The target was a LuxR family two-component transcriptional regulator from Betaproteobacteria, possibly just one domain of it.

Target sequence: MDDFTIRVILADDHPAVVAGLLHTLKKYPTLDVVDTVGNSTELLAALGKQPCDVLVSDYSMPGGDYGDGITLFSFLRRRYPALRIVILTMIDNPGVIRSILKLDIQCILSKADTTDHLLAAIHGAYANGRYFSPAISKIVWQLDIESSTSSSRTLTKRESEVIRLFVSGLSVNEIAAQLKRSKQTISAQKTSAMRKLGVATDTDLIKYSIGAALAQEPDSEDRNNGPDDTKPEAS

Starting nanobody (VHH), numbered sequentially along the chain rather than by an antibody scheme: EVQLVESGGGLVQTGDSLRLSCAASGSSGSFDEAAWFRQAPGKQRELVARVAGGGFTDYADFAKVRFTISRDTAKQTVYLQMSSLRPEDTAVYYCAVSAGTRSYWGQGTQVTVSS

Predicted starting complex, target first:
């Protein structure tokens, strides 16, 4: 007898979807659906009342106090870092899928695919693994192909300008003011440049600039990066 | 780190069969996903077939009848059996594997189908 169960909460604002998912999951004695919820308010209440190993949730679930989409799932990742998440959605926009992946949610199912994938996705999430249903898998592989075949390894003039000023000690805010661009624009240009240079952190960017051998570029002075949240210091 | 080595490509005639192999080394990500893609000259890379956790398979429309993806977990090897090859199947075929949070690609193997 297997006494081990995975405790699951189902979240979707369509009652027929919840009923269908319950029906599907009750076939599996290793799964225990401990609650079903229809919005973010009910979800947060359920997470506060009982343990949950895996959340199976729609991406779009309006009508709750904590929102939906990226707003809700960013909050969940910060507030409940041990919670494993499966997104079950009709959304097939590659930009939205990319945003979900950036939150380190690696188990995504399309509602257009059969529910046969649900068990595998729940086990994948529980194991901190990766699972995509066919429609989602196609999108994820295409995003991966596009990123690996990019030929934009050379910094643009605008990107070079931003990096030079940042490494010289200006914050993102100061660069934005000096160049008369929005903070969002400067942050995006810095991020794009860091990607092209193959560096992941501001510290590595500064080290790269100091250690750049043949580039012999005028290296900046050491400087802070101001109120930039590119490091995981967001609150 | 995972390395993927494709083999089995080459020059064949229309109507021939060919079996591509993809050997994975340095990984035990057997329950994640594996896939074959192809890229013809001047075209975008496109999915041919995939095999996911639980043994689920999925095929592009052009491959559904003529190609079969399979996996030998003991050898950490993924296969693409191609039958009734046609000149339009001429392409570089790439193996891809997802393991953990990363995806890995092989170098590709050329398949050329002459009339």
């Amino acid at each position: 007898m297997d006494d081990f169960t995975i405790r699951v909460i189902l979240a979707d604002d369509h009652p027929a979807v919840v009923a269908g998912l319950l029906h599907t999951l009750k076939k599996y004695p290793t799964l225990d659906v401990v609650d079903t919820v229809g919005n973010s308010t009910e979800l947060l209440a359920a997470l506060g009342k009982q343990p949950c190993d895996v959340l199976v949730s729609d991406y779009s679930m309006p009508g709750g106090d904590y929102g939906d989409g990226i707003t809700l799932f960013s909050f969940l990742r910060r507030r409940y870092p041990a919670l494993r998440i499966v997104i079950l959605t009709m959304i097939d926009n590659p930009g939205v899928i990319r945003s979900i992946l950036k939150l380190d949610i690696q188990c995504i199912l399309s509602k257009a695919d059969t529910t046969d994938h649900l068990l595998a996705a729940i086990h994948g999430a529980y194991a901190n693994g990766r699972y995509f249903s066919p429609a989602i898998s196609k999108i994820v592989w295409q995003l991966d192909i596009e990123s690996s075949t990019s030929s934009s390894r050379t910094l643009t003039k605008r990107e070079s300008e931003v990096i030079r000023l940042f490494v010289s000690g200006l914050s993102v805010n100061e660069i934005a003011a000096q160049l008369k661009r929005s903070k969002q624009t400067i942050s995006a240009q810095k991020t794009s440049a860091m990607r092209k240079l193959g560096v992941a952190t501001d510290t590595d960017l500064i080290k790269y600039s100091i250690g750049a051998a043949l580039a012999q570029e005028p290296d900046s002075e050491d400087r802070n990066n101001g109120p930039d949240d590119t490091k995981p210091e967001a609150s | 780190e995972v390395q993927l080595v494709e083999s089995g490509g080459g020059l064949v005639q229309t109507g021939d069969s060919l079996r591509l192999s993809c050997a994975a080394s340095g990984s035990s990500g057997s329950f994640d996903e594996a896939a074959w893609f192809r890229q013809a000259p001047g075209k975008q890379r496109e999915l041919v077939a995939r095999v996911a956790g639980g043994g689920f398979t999925d095929y592009a429309d052009f491959a559904k009848v003529r190609f079969t993806i399979s996996r030998d977990t003991a050898k950490q090897t993924v296969y693409l059996q191609m039958s009734s090859l046609r000149p339009e199947d001429t392409a570089v075929y790439y193996c891809a594997v997802s393991a953990g949070t990363r995806s890995y690609w092989g170098q590709g193997t050329q398949v050329t189908v002459s009339s």

All structures and binding outcomes described here were predicted computationally, and none was measured in an experiment.

## Mutant 1: position 100

The CDR3 mutation p.Gly100Arg was expected to help binding. The glycine had only grazed the target's Arg130. Arginine formed a salt bridge with target Asp104, hydrogen-bonded to the backbones of Asp104, Asn128 and Gly129, and made a further hydrogen bond to Asn128 while resting against it and Gln106.

A long, positive side chain with several hydrogen-bond donors suits loops that offer a carboxylate and backbone carbonyls. These gains apparently outweighed the nearby positive charge of target Arg77 and the loss of a hydrogen bond from binder Arg50 to target Ser137. The mutant became the current lead.

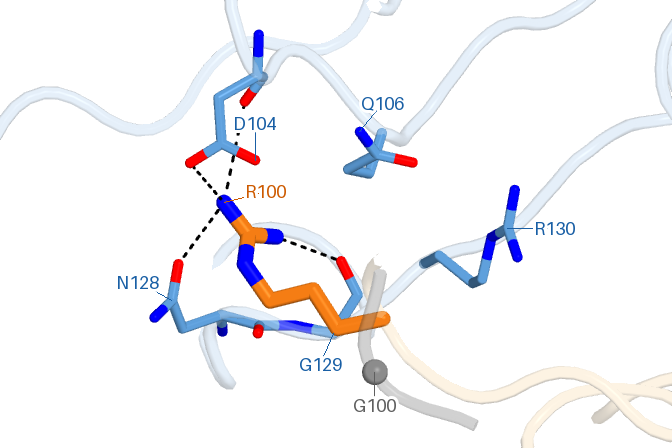
The p.Gly100Arg site with the old binder laid onto the new pose, showing the old residue in gray, the new side chain in orange and target Asp104, Gln106, Asn128, Gly129 and Arg130 in blue. These views use one predicted model apiece and draw its polar contacts as dashes; some don't hold up in repeat predictions, and the text doesn't count them.

## Mutant 2: position 103

Also in CDR3, p.Ser103Asn was expected to help relative to the current lead. Serine had lain against the target's Trp141. Asparagine kept that contact, touched target Asp144 and hydrogen-bonded to target Arg130, although binder Arg100 lost its bond to the Asp104 backbone. A neutral amide can both donate and accept hydrogen bonds, which plausibly suited a spot between opposite charges. The mutation was carried forward.

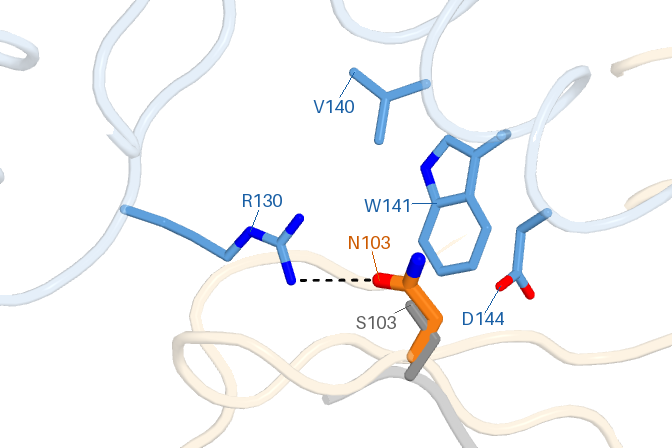
The p.Ser103Asn site with target Arg130, Val140, Trp141 and Asp144.

## Mutant 3: positions 53 and 100

The pair p.Gly53Asp + p.Arg100Trp was expected to hurt binding severely. In CDR2, Gly53 had brushed the target's Ala120 and Tyr131, and aspartate brushed only Tyr131. In CDR3, tryptophan gave up the salt bridge to target Asp104 and all the other contacts with the neighbouring loops, leaving only a faint touch on target Arg130.

An uncharged indole cannot reproduce arginine's polar network, so this loss was the likelier cause, though the aspartate may have contributed. Both mutations were discarded.

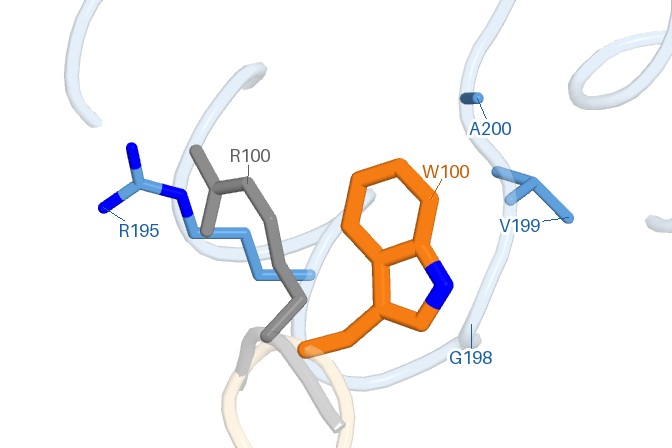
The p.Arg100Trp site with the old binder laid onto the new pose, alongside target Arg195, Gly198, Val199 and Ala200.

## Mutant 4: position 98

With p.Ser98Gln in CDR3, the change was expected to hurt. Serine had nestled against the target's Arg130 and Trp141, and glutamine reached Phe132 as well. Binder Asp32 gained a hydrogen bond to the Arg130 backbone, but binder Glu33 stopped packing against Trp141. The longer side chain may have crowded the space around that tryptophan, so extra contacts did not mean a better fit. The current lead kept its serine.

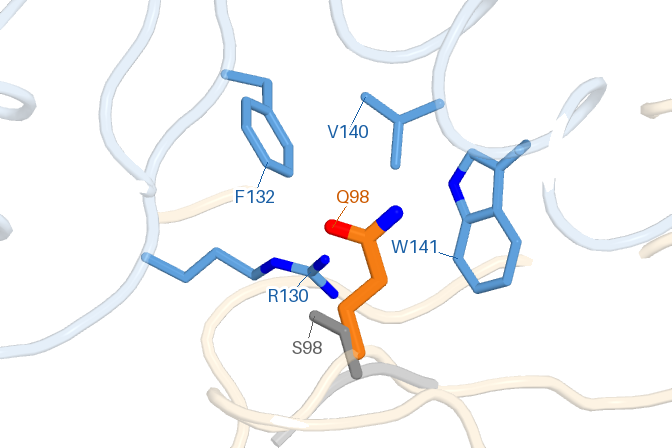
The p.Ser98Gln site with target Arg130, Phe132, Val140 and Trp141.

## Mutant 5: positions 33 and 53

Combining p.Glu33Asn + p.Gly53Asn was expected to hurt a great deal. In the current lead, Glu33 of CDR1 hydrogen-bonded to the target's Ser137 and Trp141 and leaned on the tryptophan ring, while Gly53 of CDR2 lay at the fringe of the interface. The mutant could not be placed reliably on the target, so its contacts were unknown.

Asparagine is shorter than glutamate and uncharged, and might have failed to hold those bonds. Alternatively, position 53 might tolerate only glycine, since both mutants that replaced it fared badly. Neither mutation was isolated, and neither was kept.

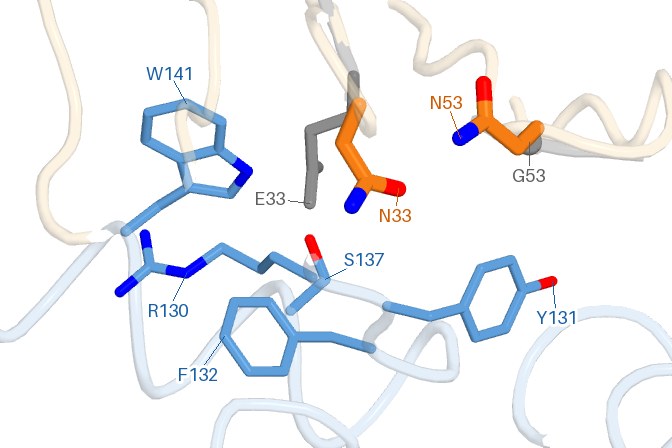
The p.Glu33Asn + p.Gly53Asn sites with target Arg130, Tyr131, Phe132, Ser137 and Trp141.

## Mutant 6: positions 56 and 103

Together, p.Phe56Ile + p.Asn103Ser were expected to make little difference. Phe56 in CDR2 had rested on the target's Asp116 and His117, whereas isoleucine only skimmed these residues, Ala120 and Tyr131. Restoring serine in CDR3 exchanged the hydrogen bond to target Arg130 for one to Asp144 and preserved the Trp141 contact. Binder Arg100 regained its bond to the target's Asp104 backbone but again came near target Arg77. Gains and losses may have cancelled, and the current lead stayed as it was.

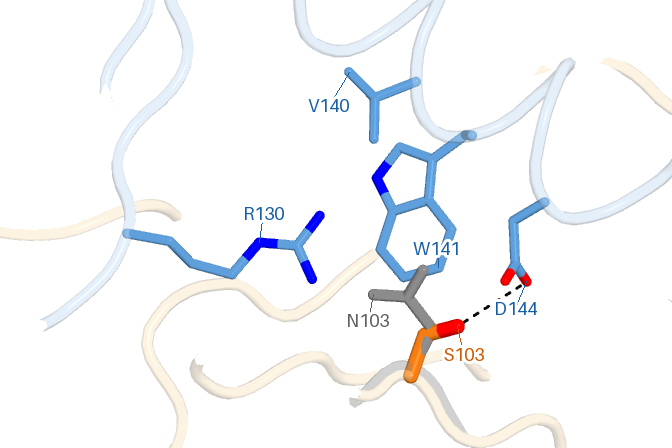
The p.Asn103Ser site with target Arg130, Val140, Trp141 and Asp144.

## Mutant 7: positions 52 and 98

The mutations p.Ala52Leu + p.Ser98Asn were expected to hurt substantially. Ala52 in CDR2 had been in slight contact with the target's Tyr131, and Ser98 in CDR3 had sat against its Arg130 and Trp141. No trustworthy binding pose emerged for the mutant. Both replacements added bulk, and crowding at position 98 would agree with the glutamine result, but the leucine could also have been responsible. The pair was rejected.

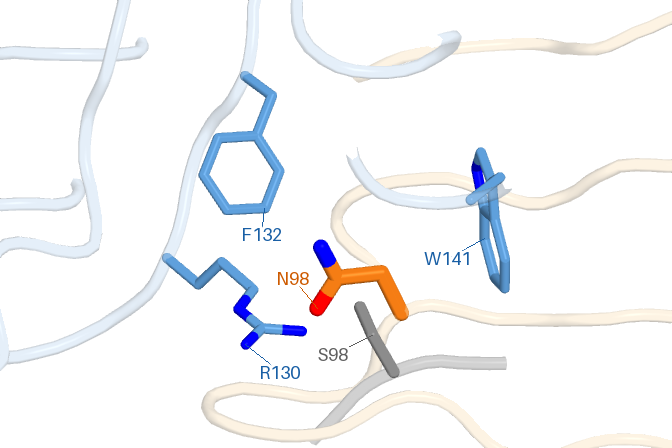
The p.Ser98Asn site with target Arg130, Phe132 and Trp141.

## Mutant 8: positions 54 and 56

Within CDR2, p.Gly54Leu + p.Phe56Leu were expected to help. Gly54 had made no lasting contact, but leucine settled onto the target's Leu119 and Ala120, a nonpolar patch on a helix. Leu56 kept the phenylalanine's contact with target His117 and lost the one with Asp116. Elsewhere, binder Ala52 now packed against target Tyr131, and binder Asp32 met target Gly129 and hydrogen-bonded to the Arg130 backbone.

Covering the hydrophobic patch was an appealing explanation, although neither leucine was introduced alone. Both entered the current lead.

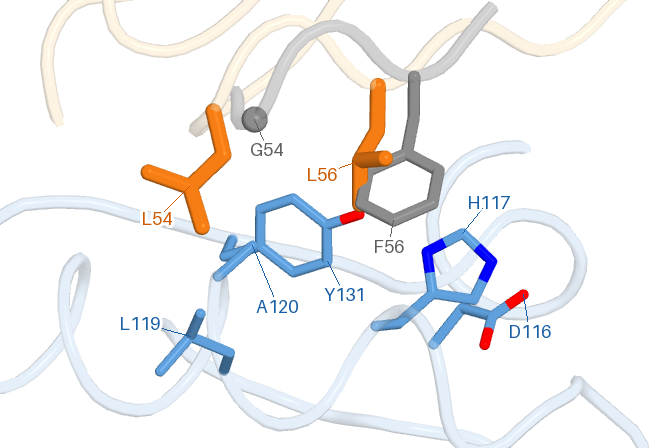
The p.Gly54Leu + p.Phe56Leu sites with target Asp116, His117, Leu119, Ala120 and Tyr131.

## Mutant 9: positions 98 and 99

The adjacent CDR3 mutations p.Ser98Ala + p.Ala99Leu were expected to help as a pair. In the current lead, Ser98 hydrogen-bonded to the target's Arg130 and lay against both it and Trp141. Alanine retained the packing without the bond, and binder Asp32 also lost its bond to the Arg130 backbone. Position 99 had no persistent target contact before or after.

The contacts did not explain the gain. A small nonpolar group may have suited the surface beside Trp141, or leucine may have influenced the loop's shape. Both mutations were carried forward.

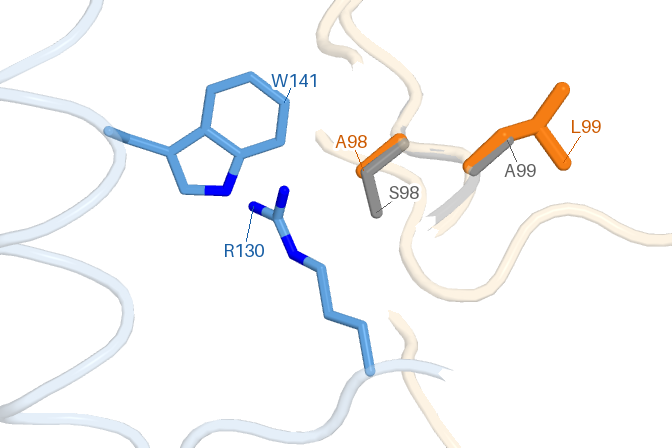
The p.Ser98Ala + p.Ala99Leu sites with target Arg130 and Trp141.

## Mutant 10: position 56

On its own, p.Leu56Trp was expected neither to help nor to hurt. Leucine in this CDR2 position touched only the target's His117, while tryptophan spread across Asp116, His117 and Tyr131. The broader footprint brought no predicted benefit, perhaps because this partly polar surface offered little reward for a larger hydrophobic group. Leucine remained.

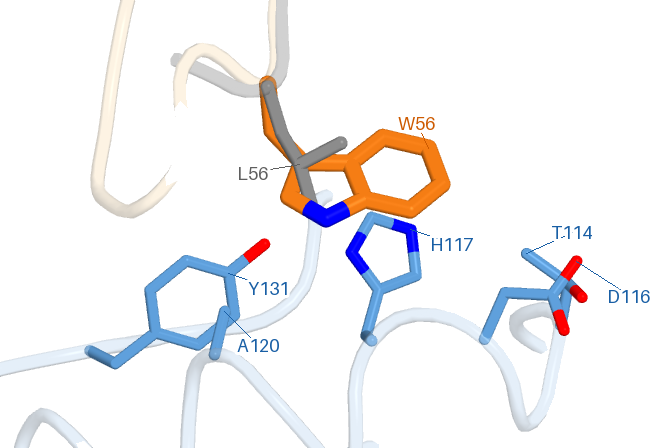
The p.Leu56Trp site with target Thr114, Asp116, His117, Ala120 and Tyr131.

## Mutant 11: position 103

Introducing p.Asn103Asp into CDR3 was expected to hurt. Asparagine in the current lead hydrogen-bonded to both Arg130 and Asp144 of the target. Aspartate kept the packing against target Trp141 and Asp144 and formed a salt bridge with Arg130, but it lost the hydrogen bond to Asp144 and put a negative charge beside it.

Because the two side chains are nearly identical in shape, the result pointed to charge: repulsion and the missing donor probably cost more than the salt bridge returned. Asparagine was retained.

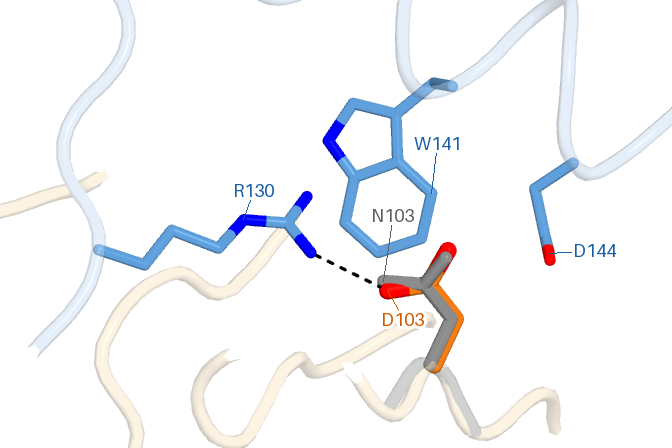
The p.Asn103Asp site with target Arg130, Trp141 and Asp144.

## Mutant 12: position 56

No appreciable change was expected from p.Leu56Tyr. Like the leucine it replaced in CDR2, tyrosine rested on the target's His117, and its hydroxyl found no hydrogen-bond partner on the target. As with tryptophan, an aromatic ring seemed to be tolerated without adding anything, and the current lead stood.

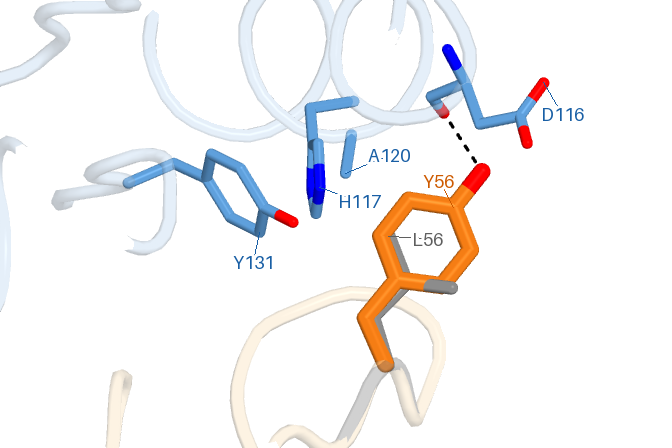
The p.Leu56Tyr site with target Asp116, His117, Ala120 and Tyr131.

## Mutant 13: position 102

The CDR3 mutation p.Arg102Leu was expected to leave binding about the same. Neither side chain made consistent contact with the target, which probably explained why exchanging a charge for a hydrophobic group mattered so little. The mutation was not adopted.

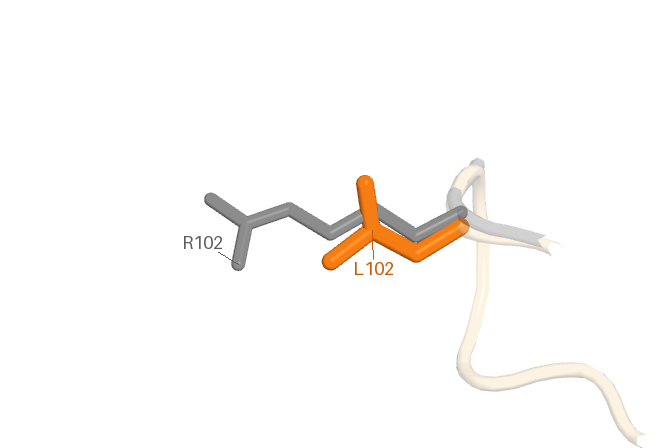
The p.Arg102Leu site, with no target residue close enough to be drawn.

## Mutant 14: positions 32 and 103

For p.Asp32Gln + p.Asn103His, the expected effect was roughly neutral. In CDR1, glutamine lay against the target's Gly129 and Arg130 just as aspartate had. In CDR3, histidine kept the hydrogen bond to target Arg130 and the packing with Trp141 and Asp144, trading the hydrogen bond to Asp144 for added packing against Arg130. Histidine is polar and usually uncharged, so it may have stood in for asparagine without aspartate's repulsion. The current lead was unchanged.

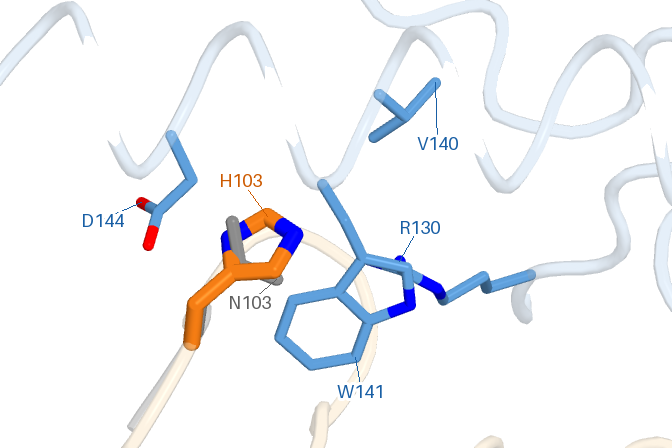
The p.Asn103His site with target Arg130, Val140, Trp141 and Asp144.

## Mutant 15: positions 34 and 102

Pairing p.Ala34Met + p.Arg102Asn was expected to have little effect. Position 34 in CDR1 did not engage the target as either alanine or methionine. In CDR3, Arg102 had no stable contact, and asparagine merely grazed target Arg130. Both sites appeared peripheral to binding, and neither mutation was carried forward.

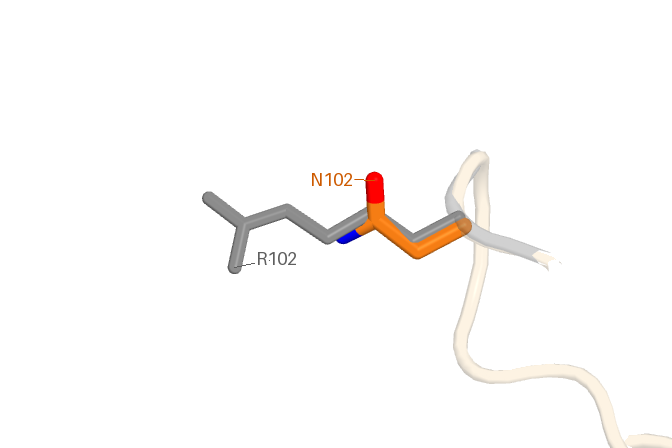
The p.Arg102Asn site, with no target residue near enough to be drawn.

## Mutant 16: position 54

In CDR2, p.Leu54Met was expected to leave binding essentially unaltered. Methionine covered the target's Leu119 and Ala120 as leucine had, suggesting that this patch accepted either nonpolar side chain of similar size. The current lead kept leucine.

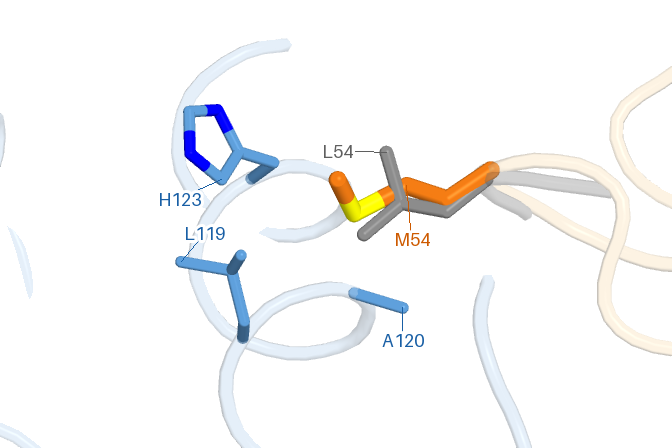
The p.Leu54Met site with target Leu119, Ala120 and His123.

## The resulting design

The best design overall was mutant 9, carrying p.Gly54Leu + p.Phe56Leu + p.Ser98Ala + p.Ala99Leu + p.Gly100Arg + p.Ser103Asn. It was predicted to bind far better than the starting nanobody, and its interface was modelled with confidence.

Final sequence: EVQLVESGGGLVQTGDSLRLSCAASGSSGSFDEAAWFRQAPGKQRELVARVAGLGLTDYADFAKVRFTISRDTAKQTVYLQMSSLRPEDTAVYYCAVALRTRNYWGQGTQVTVSS

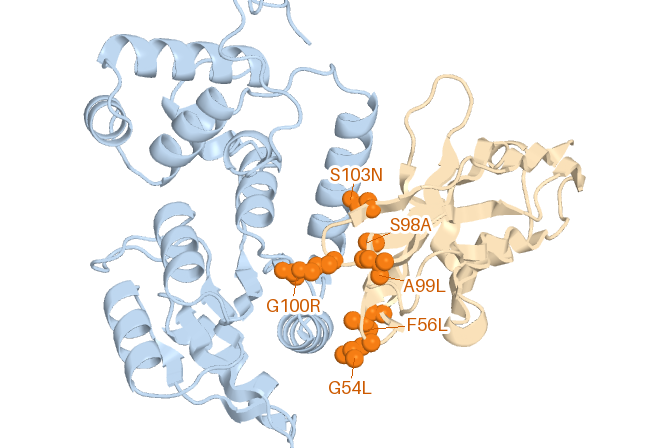
The whole final complex, with the target in pale blue, the binder in pale orange and the side chains that differ from the start as orange spheres.

## What the predictions favored

The modelled interface centred on the target's Trp141 and Arg130. Binder Phe37, Ala96, Ala98 and Trp105 packed around Trp141, with the framework residues Phe37, Arg45 and Trp105 covering target Ile145. Binder Glu33 formed a salt bridge with target Arg130 and hydrogen-bonded to Ser137 and Trp141. Most of these positions were never varied, so their importance was inferred from contacts.

The predictions favored arginine at binder position 100, where it could reach target Asp104 and the surrounding loop backbones. At position 103, between target Arg130 and Asp144, they favored an uncharged polar residue, with asparagine best supported. They also favored a small side chain at position 98 and leucine or methionine at position 54, over target Leu119 and Ala120. Position 56 accepted leucine or an aromatic residue against target His117, and position 102 seemed indifferent to the replacements tried.

The clearest things to avoid were a negative charge at binder position 103 and a longer side chain such as glutamine at position 98. Replacing binder Glu33, Gly53 or Arg100, or enlarging Ala52, also looked risky, although those large predicted losses all came from double mutants.